# Reshaping a minibinder against a Marinobacter amidase domain

The target was an N-acetylmuramoyl-L-alanine amidase domain-containing protein from Marinobacter sp.

Target sequence: MPKIKNIFLHCSATGWGDALEFDRWHRARGWSGIGYHYVILNGRPFRDVDYWGFLDGQIQPGRSLDDDPIFEAHEVGAHVAGRNHSSIGVCLVGRDKFTDEQLRVAKELLTHLKYHFRLTFEDILGHCEAGTLGEQYATNKTCPNLPMPNFREYLYGMLGLAELQKKIAEHIRKIYG

Starting binder, 72 residues: MKSEEEMIEKYVSKELVEEAIKALEVLDKLEERIKSKHDKFLIKLAKSQVVGEVLLEIYRGYFKELEEEEKQ

This is the structural model for those sequences.
């Protein structure tokens, strides 16, 4: 199995959800289960429930991984066409807003995965950036709906969380109007 | 809209809640004592799994009720 080369960041494009719901959706489409390795909750696991602070920022494992840098066949995700065998998928529950806790947890998780798999911050890409690795991976999607250059500045410690949220709001307005 | 307290009280036994709280307290203490950043992260995942057991019970109960209502 090939070595992990990238982490791809995704959003669910919903205001609610969790790994169990995504697993069911993916299986209903004929896939072998959830395509992401990690899901970061926003505190709204179901469409019609209030925000649950208890769940905000919780990390749910999706498709399994072991600790080594070599994927086994059952660890291959389904999140970026053509790159699933060499990449980890991390999904934030969200579409047009993301909580402070989600962003803090994402930084912690991504920094840990980067360290563990000996990657750089430049190896952490939004799904929308997959085309930078090759034309065949390009997509018209805006996933994860984050301003990825500013998000990486936040990961580096060069941008604060409050300023990142301002950049996200600006980016979202450009996407949805 | 349903609050988290309402959902927990309706679908989750007191025993499961008590056991989840005890487990989280033990994991918090262990996390505090662990020096390795990797091992601390593994503890954070374990805590998320404990929370997930509570969510799973709510999920089963909530969707079972929705299915019964749709059959009406």
């Amino acid at each position: 199995m090939p070595k992990i080369k990238n982490i791809f960041l995704h959003c669910s494009a919903t205001g609610w959800g969790d790994a169990l719901e995504f697993d069911r959706w993916h299986r209903a489409r004929g896939w072998s289960g959830i395509g992401y390795h990690y899901v970061i909750l926003n505190g709204r696991p179901f469409r019609d429930v209030d925000y649950w602070g208890f769940l905000d920022g919780q990390i749910q494992p999706g498709r399994s991984l072991d600790d080594d840098p070599i994927f086994e066949a059952h660890e291959v995700g389904a999140h970026v066409a053509g790159r699933n065998h060499s990449s980890i998928g991390v999904c934030l529950v969200g579409r047009d807003k993301f909580t402070d806790e989600q962003l803090r947890v994402a930084k912690e998780l991504l920094t840990h995965l980067k360290y563990h798999f000996r990657l750089t911050f430049e190896d952490i890409l939004g799904h929308c950036e997959a085309g930078t690795l090759g034309e065949q991976y390009a997509t018209n999607k805006t996933c994860p709906n984050l301003p990825m250059p500013n998000f990486r500045e936040y990961l580096y410690g060069m941008l604060g969380l409050a300023e990142l949220q301002k950049k996200i709001a600006e980016h979202i307005r450009k996407i949805y109007g | 809209m349903k609050s988290e307290e309402e959902m927990i009280e309706k679908y989750v036994s007191k025993e499961l809640v008590e056991e989840a709280i005890k487990a989280l307290e033990v994991l918090d203490k262990l996390e505090e004592r662990i020096k390795s950043k990797h091992d601390k992260f593994l503890i954070k995942l374990a805590k998320s799994q404990v929370v997930g057991e509570v969510l799973l019970e709510i999920y089963r109960g909530y969707f079972k009720e929705l299915e019964e209502e749709e059959k009406q």

The site on the target ran from a helix carrying Leu20, Glu21 and Arg24, across the loop around Phe46 and Trp52 and the strand around Ile59, to a helix carrying Glu108 and His112. The binder met it with its third helix and N-terminal segment.

All structures and binding outcomes here came from computer prediction, not measurement. Each candidate was made by changing the baseline, the best binder up to that point, and was compared with it.

## Phe41Met

The binder's Phe41, in helix 3, rested against the target's Ile59, Leu109 and His112. The Phe41Met variant gained predicted affinity and became the baseline. Methionine kept those partners and also reached the target's Glu108, perhaps because a flexible chain followed this surface better than a rigid ring.

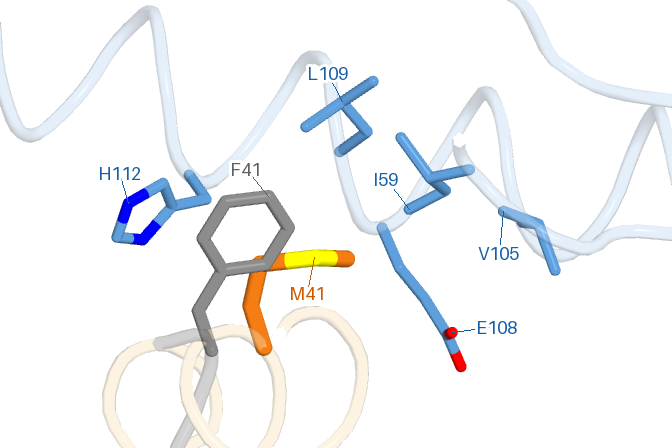
Phe41Met beside the target's Ile59, Glu108, Leu109 and His112, with the old side chain gray, the new one orange and target residues blue. Throughout, dashed lines are the polar contacts of just the one model drawn; the text follows the consensus of the predictions, so the two can differ.

## Tyr59Arg

Further along helix 3, Tyr59 lay against the target's Leu20, Arg24 and Phe46 and hydrogen-bonded to Arg24. Predicted binding strength for Tyr59Arg was far higher, and the change was carried forward. Arginine still touched Leu20 and Phe46 while forming salt bridges with the target's Asp18 and Glu21. Pairing with these acids apparently outweighed the nearby positive charge of Arg24.

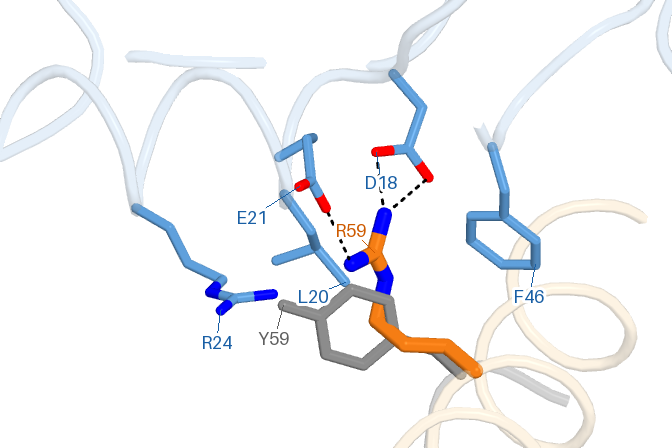
Tyr59Arg with the target's Asp18, Leu20, Glu21, Arg24 and Phe46.

## Ile58Asn

The neighboring Ile58 leaned on the target's Trp52. With Ile58Asn, binding was predicted to be far poorer, so isoleucine stayed. No reliable bound arrangement emerged. A small polar amide was probably a poor substitute for hydrocarbon against the tryptophan ring.

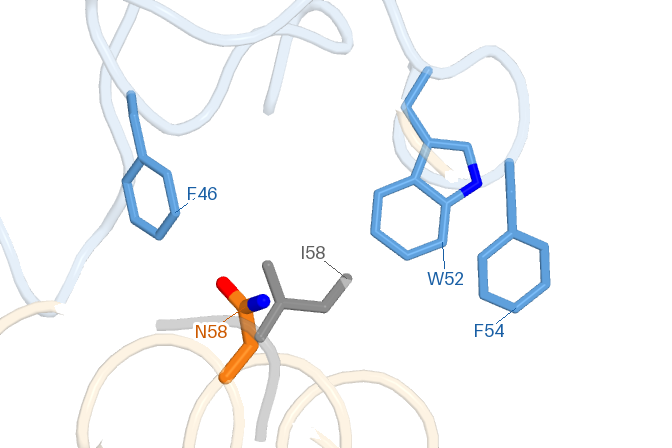
Ile58Asn near the target's Phe46, Trp52 and Phe54.

## Ile58Arg

This candidate replaced the same isoleucine, the partner of the target's Trp52, with a long, charged side chain. The Ile58Arg variant lost much of its predicted affinity and was dropped. Its placement was again uncertain. Arginine can stack on aromatic rings, but this patch seemed to prefer a nonpolar residue.

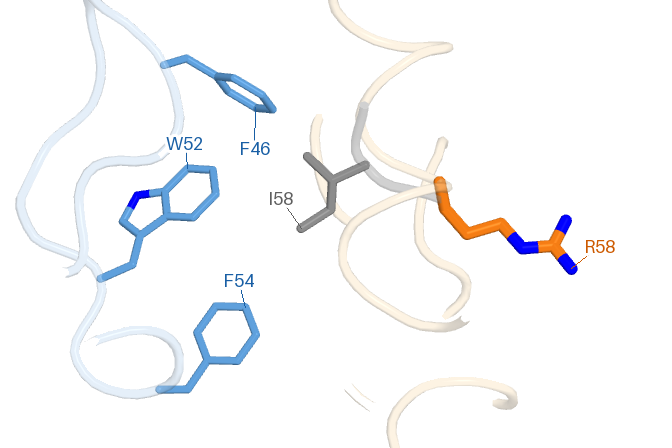
Ile58Arg, overlaid on the baseline pose, with the target's Phe46, Trp52 and Phe54.

## Phe63Val

Phe63, late in helix 3, contacted the target's Phe46. Computed binding strength for Phe63Val was about level with the baseline, which was retained. Valine only grazed Phe46, while the binder's Leu55 picked up that ring and its Tyr62 hydrogen-bonded to the target's Asp48. An aromatic residue at 63 appeared dispensable.

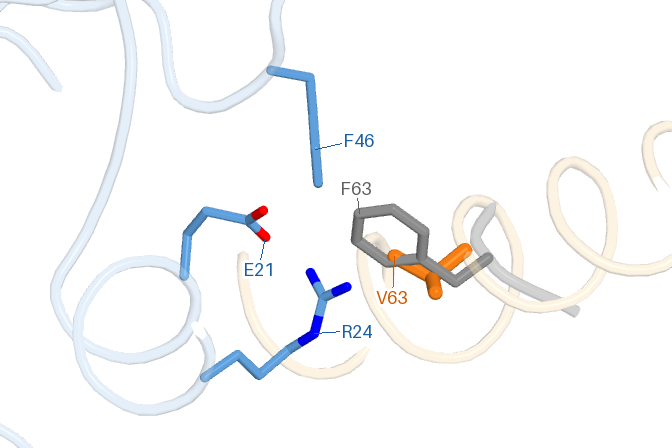
Phe63Val with the target's Glu21, Arg24 and Phe46.

## Ile34Val

Ile34 sat in a binder loop without lasting contact with the target. With Ile34Val, binding was expected to be comparable, and the baseline stood. Valine also stayed clear of the target, which likely explained why removing one carbon mattered so little.

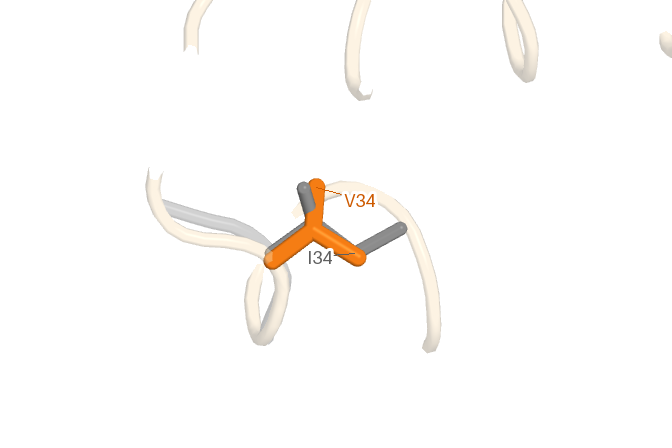
Ile34Val, with no target residue near enough to draw.

## Leu55Met

The binder's Leu55, in helix 3, nestled against the target's Asp18, Pro45 and Leu55. The Leu55Met variant lost predicted affinity and was set aside. Methionine traded Asp18 for the target's Phe46 and Trp52, but the binder's Ser48 and Val54 lost their packing on the target's Ile59 and Phe54, respectively. The longer chain may have unsettled the helix's fit.

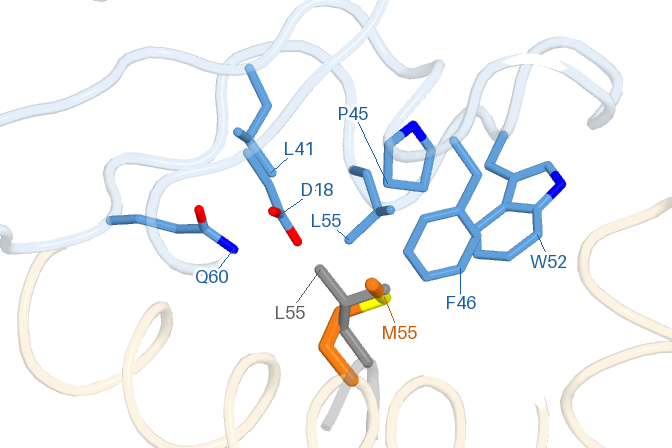
Leu55Met among the target's Asp18, Pro45, Phe46, Trp52 and Leu55.

## Lys2Trp + Val51Tyr + Ile58Phe

Lys2, in the binder's N-terminal loop, made backbone hydrogen bonds with the target's Asp50 and Trp52. In helix 3, Val51 touched the target's Phe54 and Gln58, and Ile58 its Trp52. Predicted binding strength with these aromatic replacements was lower, and none was kept. The old contacts survived, and the new Trp2 and Phe58 also reached the target's Val49 and Phe46, respectively, although the binder's Tyr62 left Phe46. Extra contacts did not ensure a better prediction, and no single change could be blamed.

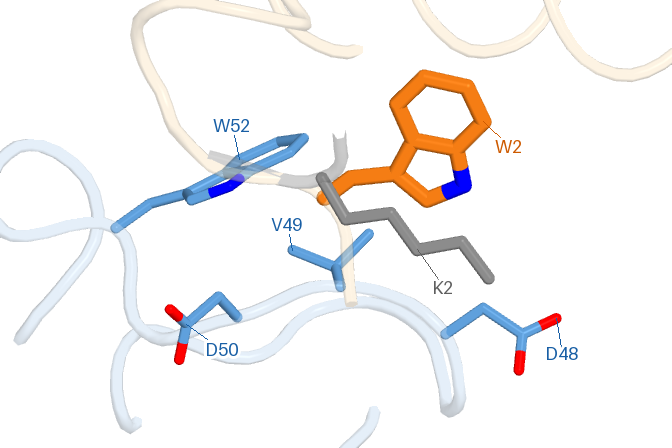
Lys2Trp with the target's Asp48, Val49, Asp50 and Trp52.

## Lys2Phe

Here Lys2, bonded through its backbone to the target's Asp50 and Trp52, was changed alone. With Lys2Phe, modelled binding was poorer, so lysine remained. The backbone bonds persisted, while the binder's Val54 slipped off the target's Phe54. The contacts offered little explanation, though a positive charge plausibly suited this acidic loop.

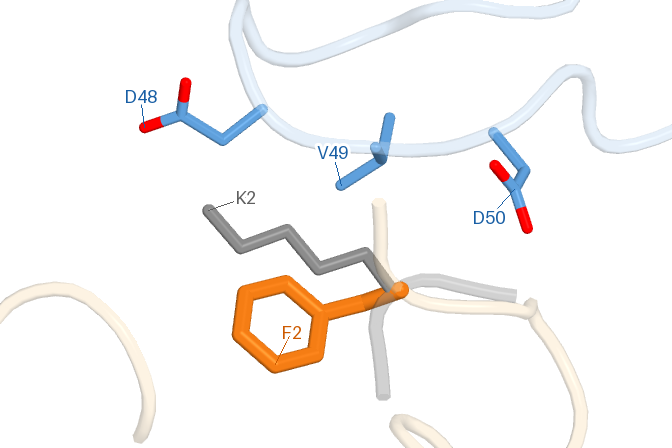
Lys2Phe beside the target's Asp48, Val49 and Asp50.

## Leu55Phe + Ile58Asp

The binder's Leu55 met the target's Asp18, Pro45 and Leu55, and Ile58 met its Trp52. The Leu55Phe + Ile58Asp variant lost a great deal of predicted affinity and was discarded. No dependable complex was obtained. Aspartate fitted the pattern of polar residues faring badly at 58, but the phenylalanine's share could not be separated.

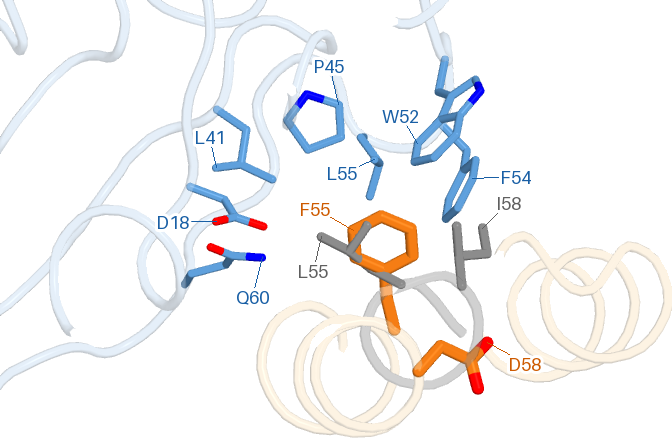
Leu55Phe + Ile58Asp with the target's Asp18, Pro45, Trp52, Phe54 and Leu55.

## Leu55Ile

This change swapped the binder's Leu55, seated on the target's Asp18, Pro45 and Leu55, for its isomer. Predicted binding strength for Leu55Ile was far lower, and leucine stayed. Isoleucine touched only the target's Leu55, and the binder's Lys2, Val54 and Tyr62 also lost contacts. Isoleucine branches closer to the backbone, so shape probably mattered here beyond hydrophobicity.

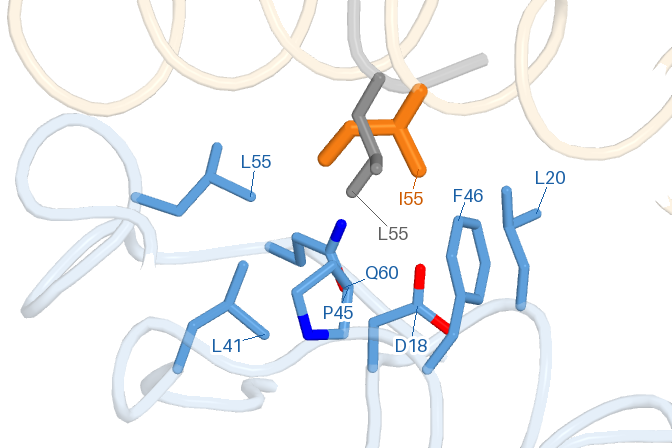
Leu55Ile near the target's Asp18, Pro45, Phe46 and Leu55.

## Ser3Lys + Met41Ile + Phe63Leu

Ser3, in the N-terminal loop, brushed the target's Asp50 and Trp52. Met41 lay on the target's Ile59, Glu108, Leu109 and His112, and Phe63 on its Phe46. With all three changes, binding was expected to be poorer, and the baseline held. Lys3 formed a salt bridge with Asp50 and Leu63 kept Phe46, but Ile41 no longer reached Ile59. That shorter reach was a possible cause, though it was not tested alone.

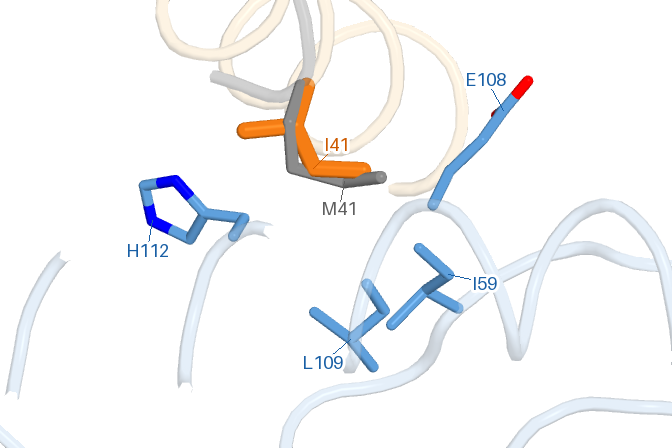
Met41Ile with the target's Ile59, Glu108, Leu109 and His112.

## Arg59Asn

The binder's Arg59 paired with the target's Asp18 and Glu21 and lay against Leu20 and Phe46. The Arg59Asn variant suffered a large loss of predicted affinity and was not adopted. Asparagine retained the packing and hydrogen-bonded to the target's Arg24, much as tyrosine had. The missing salt bridges were the likeliest reason.

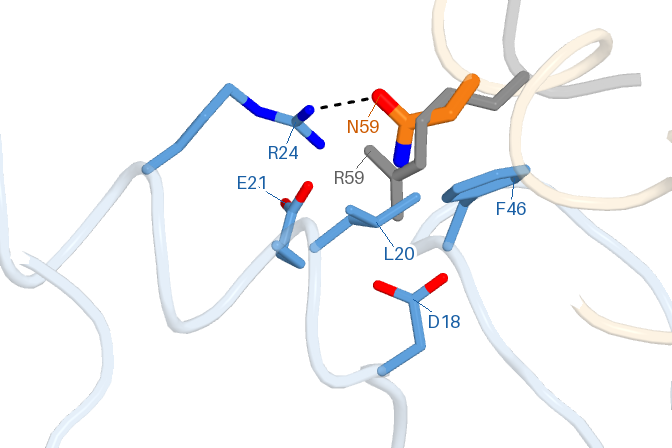
Arg59Asn with the target's Asp18, Leu20, Glu21, Arg24 and Phe46.

## His38Lys + Gln49Val + Tyr62Met

In helix 3, His38 rested on the target's Thr111, His112 and Tyr115, Gln49 skimmed its Pro61, and Tyr62 touched its Phe46. Computed binding strength for this combination was far lower, so it was abandoned. Met62 kept Phe46, but Lys38 made only glancing contact with His112 and Val49 had no steady partner. The binder's N-terminal segment also lost hydrogen bonds. Losing the ring at 38 may have contributed, but the effects were entangled.

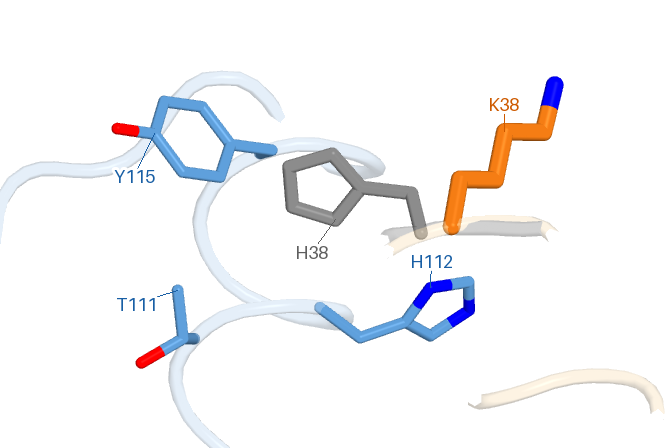
His38Lys near the target's Thr111, His112 and Tyr115.

## Glu4Gln + Val51His

Glu4, in helix 1, lay against the target's Trp52 and Phe54 and hydrogen-bonded to its Gly53 backbone. Val51 touched the target's Phe54 and Gln58. With Glu4Gln + Val51His, binding was predicted to be better, making this the baseline. Gln4 added a hydrogen bond to the Phe54 backbone, while His51 kept valine's partners. An amide can donate hydrogen bonds as well as accept them, which may have helped, but the gain belonged to the pair.

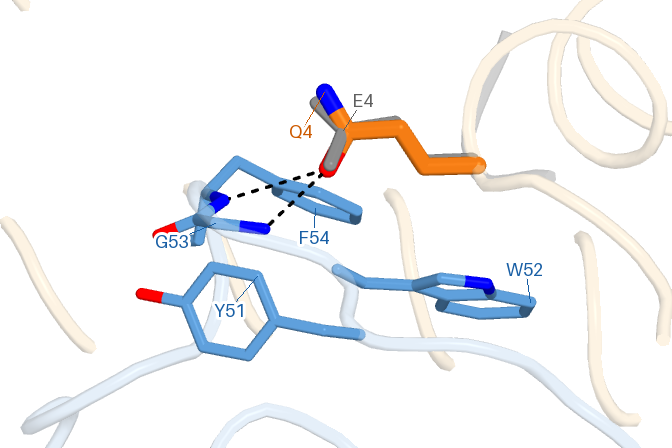
Glu4Gln beside the target's Trp52, Gly53 and Phe54.

## His38Tyr + Leu45Met + Phe63Glu

Along helix 3, His38 contacted the target's Thr111, His112 and Tyr115, Leu45 its Ile59, and Phe63 its Phe46. This variant gained predicted affinity, and all three changes were carried forward. Tyr38 lay along the target's His112, Tyr115 and His116, hydrogen-bonding to His116. Glu63 formed a salt bridge with the target's Arg24 despite the like charge of Glu21 nearby, while Met45 made only light contacts. Elsewhere, the binder's Lys2 paired with the target's Asp48, and His51 hydrogen-bonded to its Gln58. The new polar contacts plausibly helped, though no change was isolated.

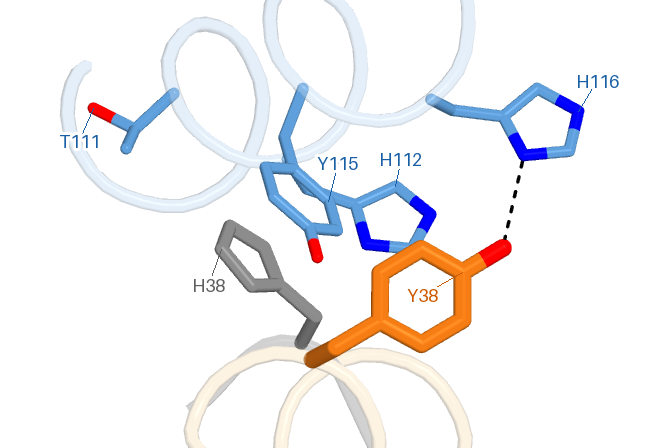
His38Tyr with the target's Thr111, His112, Tyr115 and His116.

## Arg59Tyr

This candidate returned Arg59, still paired with the target's Asp18 and Glu21, to the starting residue. Predicted binding strength for Arg59Tyr was far lower, so arginine stayed. Tyrosine touched the target's Leu20, Glu21 and Phe46 and hydrogen-bonded to Arg24, but could form no salt bridges. Charge pairing seemed just as important in this altered background.

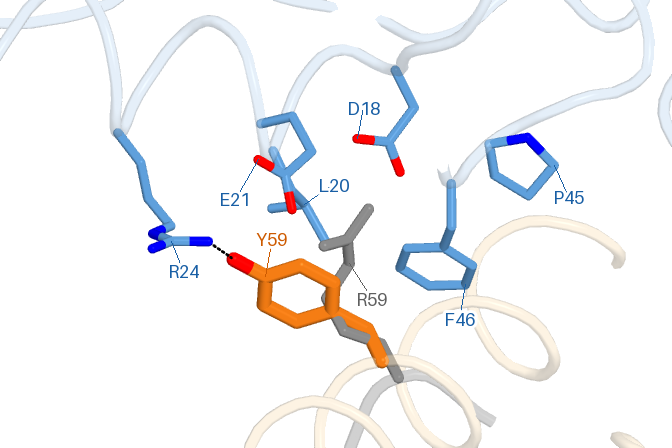
Arg59Tyr with the target's Asp18, Leu20, Glu21, Arg24 and Phe46.

## Lys2Asp + Leu55Ile

Lys2 held the target's Asp48, Asp50 and Trp52 through backbone bonds and formed a salt bridge with Asp48. The binder's Leu55 touched the target's Asp18, Pro45, Phe46 and Leu55. With Lys2Asp + Leu55Ile, modelled binding was far poorer, and neither change was kept. Asp2 retained only the Asp50 backbone bond, and Ile55 lost Asp18 and Pro45. Isoleucine had already fared badly alone, so any added cost of placing an acid beside an acidic loop remained uncertain.

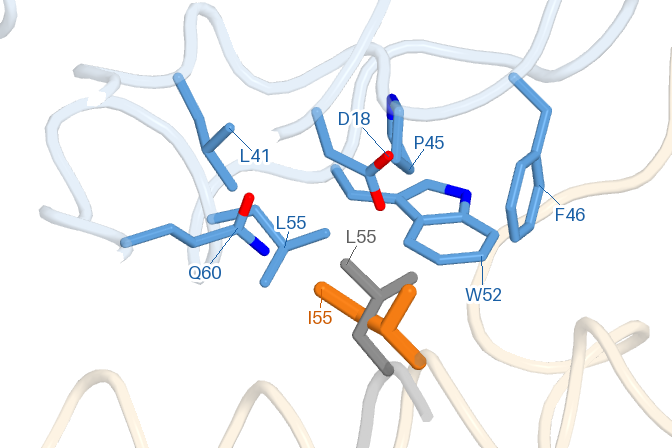
Leu55Ile among the target's Asp18, Pro45, Phe46, Trp52 and Leu55.

## The resulting binder

The best design overall carried Glu4Gln + His38Tyr + Phe41Met + Leu45Met + Val51His + Tyr59Arg + Phe63Glu. It was predicted to bind far better than the starting binder, with a confidently modelled interface.

Final sequence: MKSQEEMIEKYVSKELVEEAIKALEVLDKLEERIKSKYDKMLIKMAKSQVHGEVLLEIRRGYEKELEEEEKQ

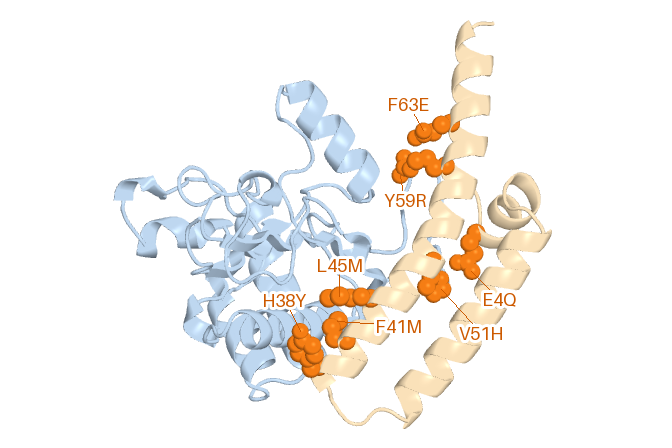
The whole final complex, with the target pale blue, the binder pale orange and side chains that differ from the start as orange spheres.

## What the predictions favored

Above all, the predictions favored arginine at binder position 59, reaching the target's Asp18 and Glu21 while lying on Leu20 and Phe46. Beside it, they favored a closely fitted nonpolar center, with leucine at 55 against the target's Pro45 and Leu55, and isoleucine at 58 against its Phe46 and Trp52.

Toward the edges, flexible methionine at 41 suited the target's Ile59 and Leu109, and lysine at 2 suited its acidic loop. Gln4 by the target's Gly53 and Phe54 backbone, His51 by its Gln58, Tyr38 by its His116 and Glu63 by its Arg24 were supported only in combinations. The binder's Lys44 and Ser48, bonded to the target's Glu108 and Gln58 respectively, were never varied.

The predictions argued against neutral residues at 59, polar or charged ones at 58, phenylalanine at 2, and even conservative replacements for leucine at 55.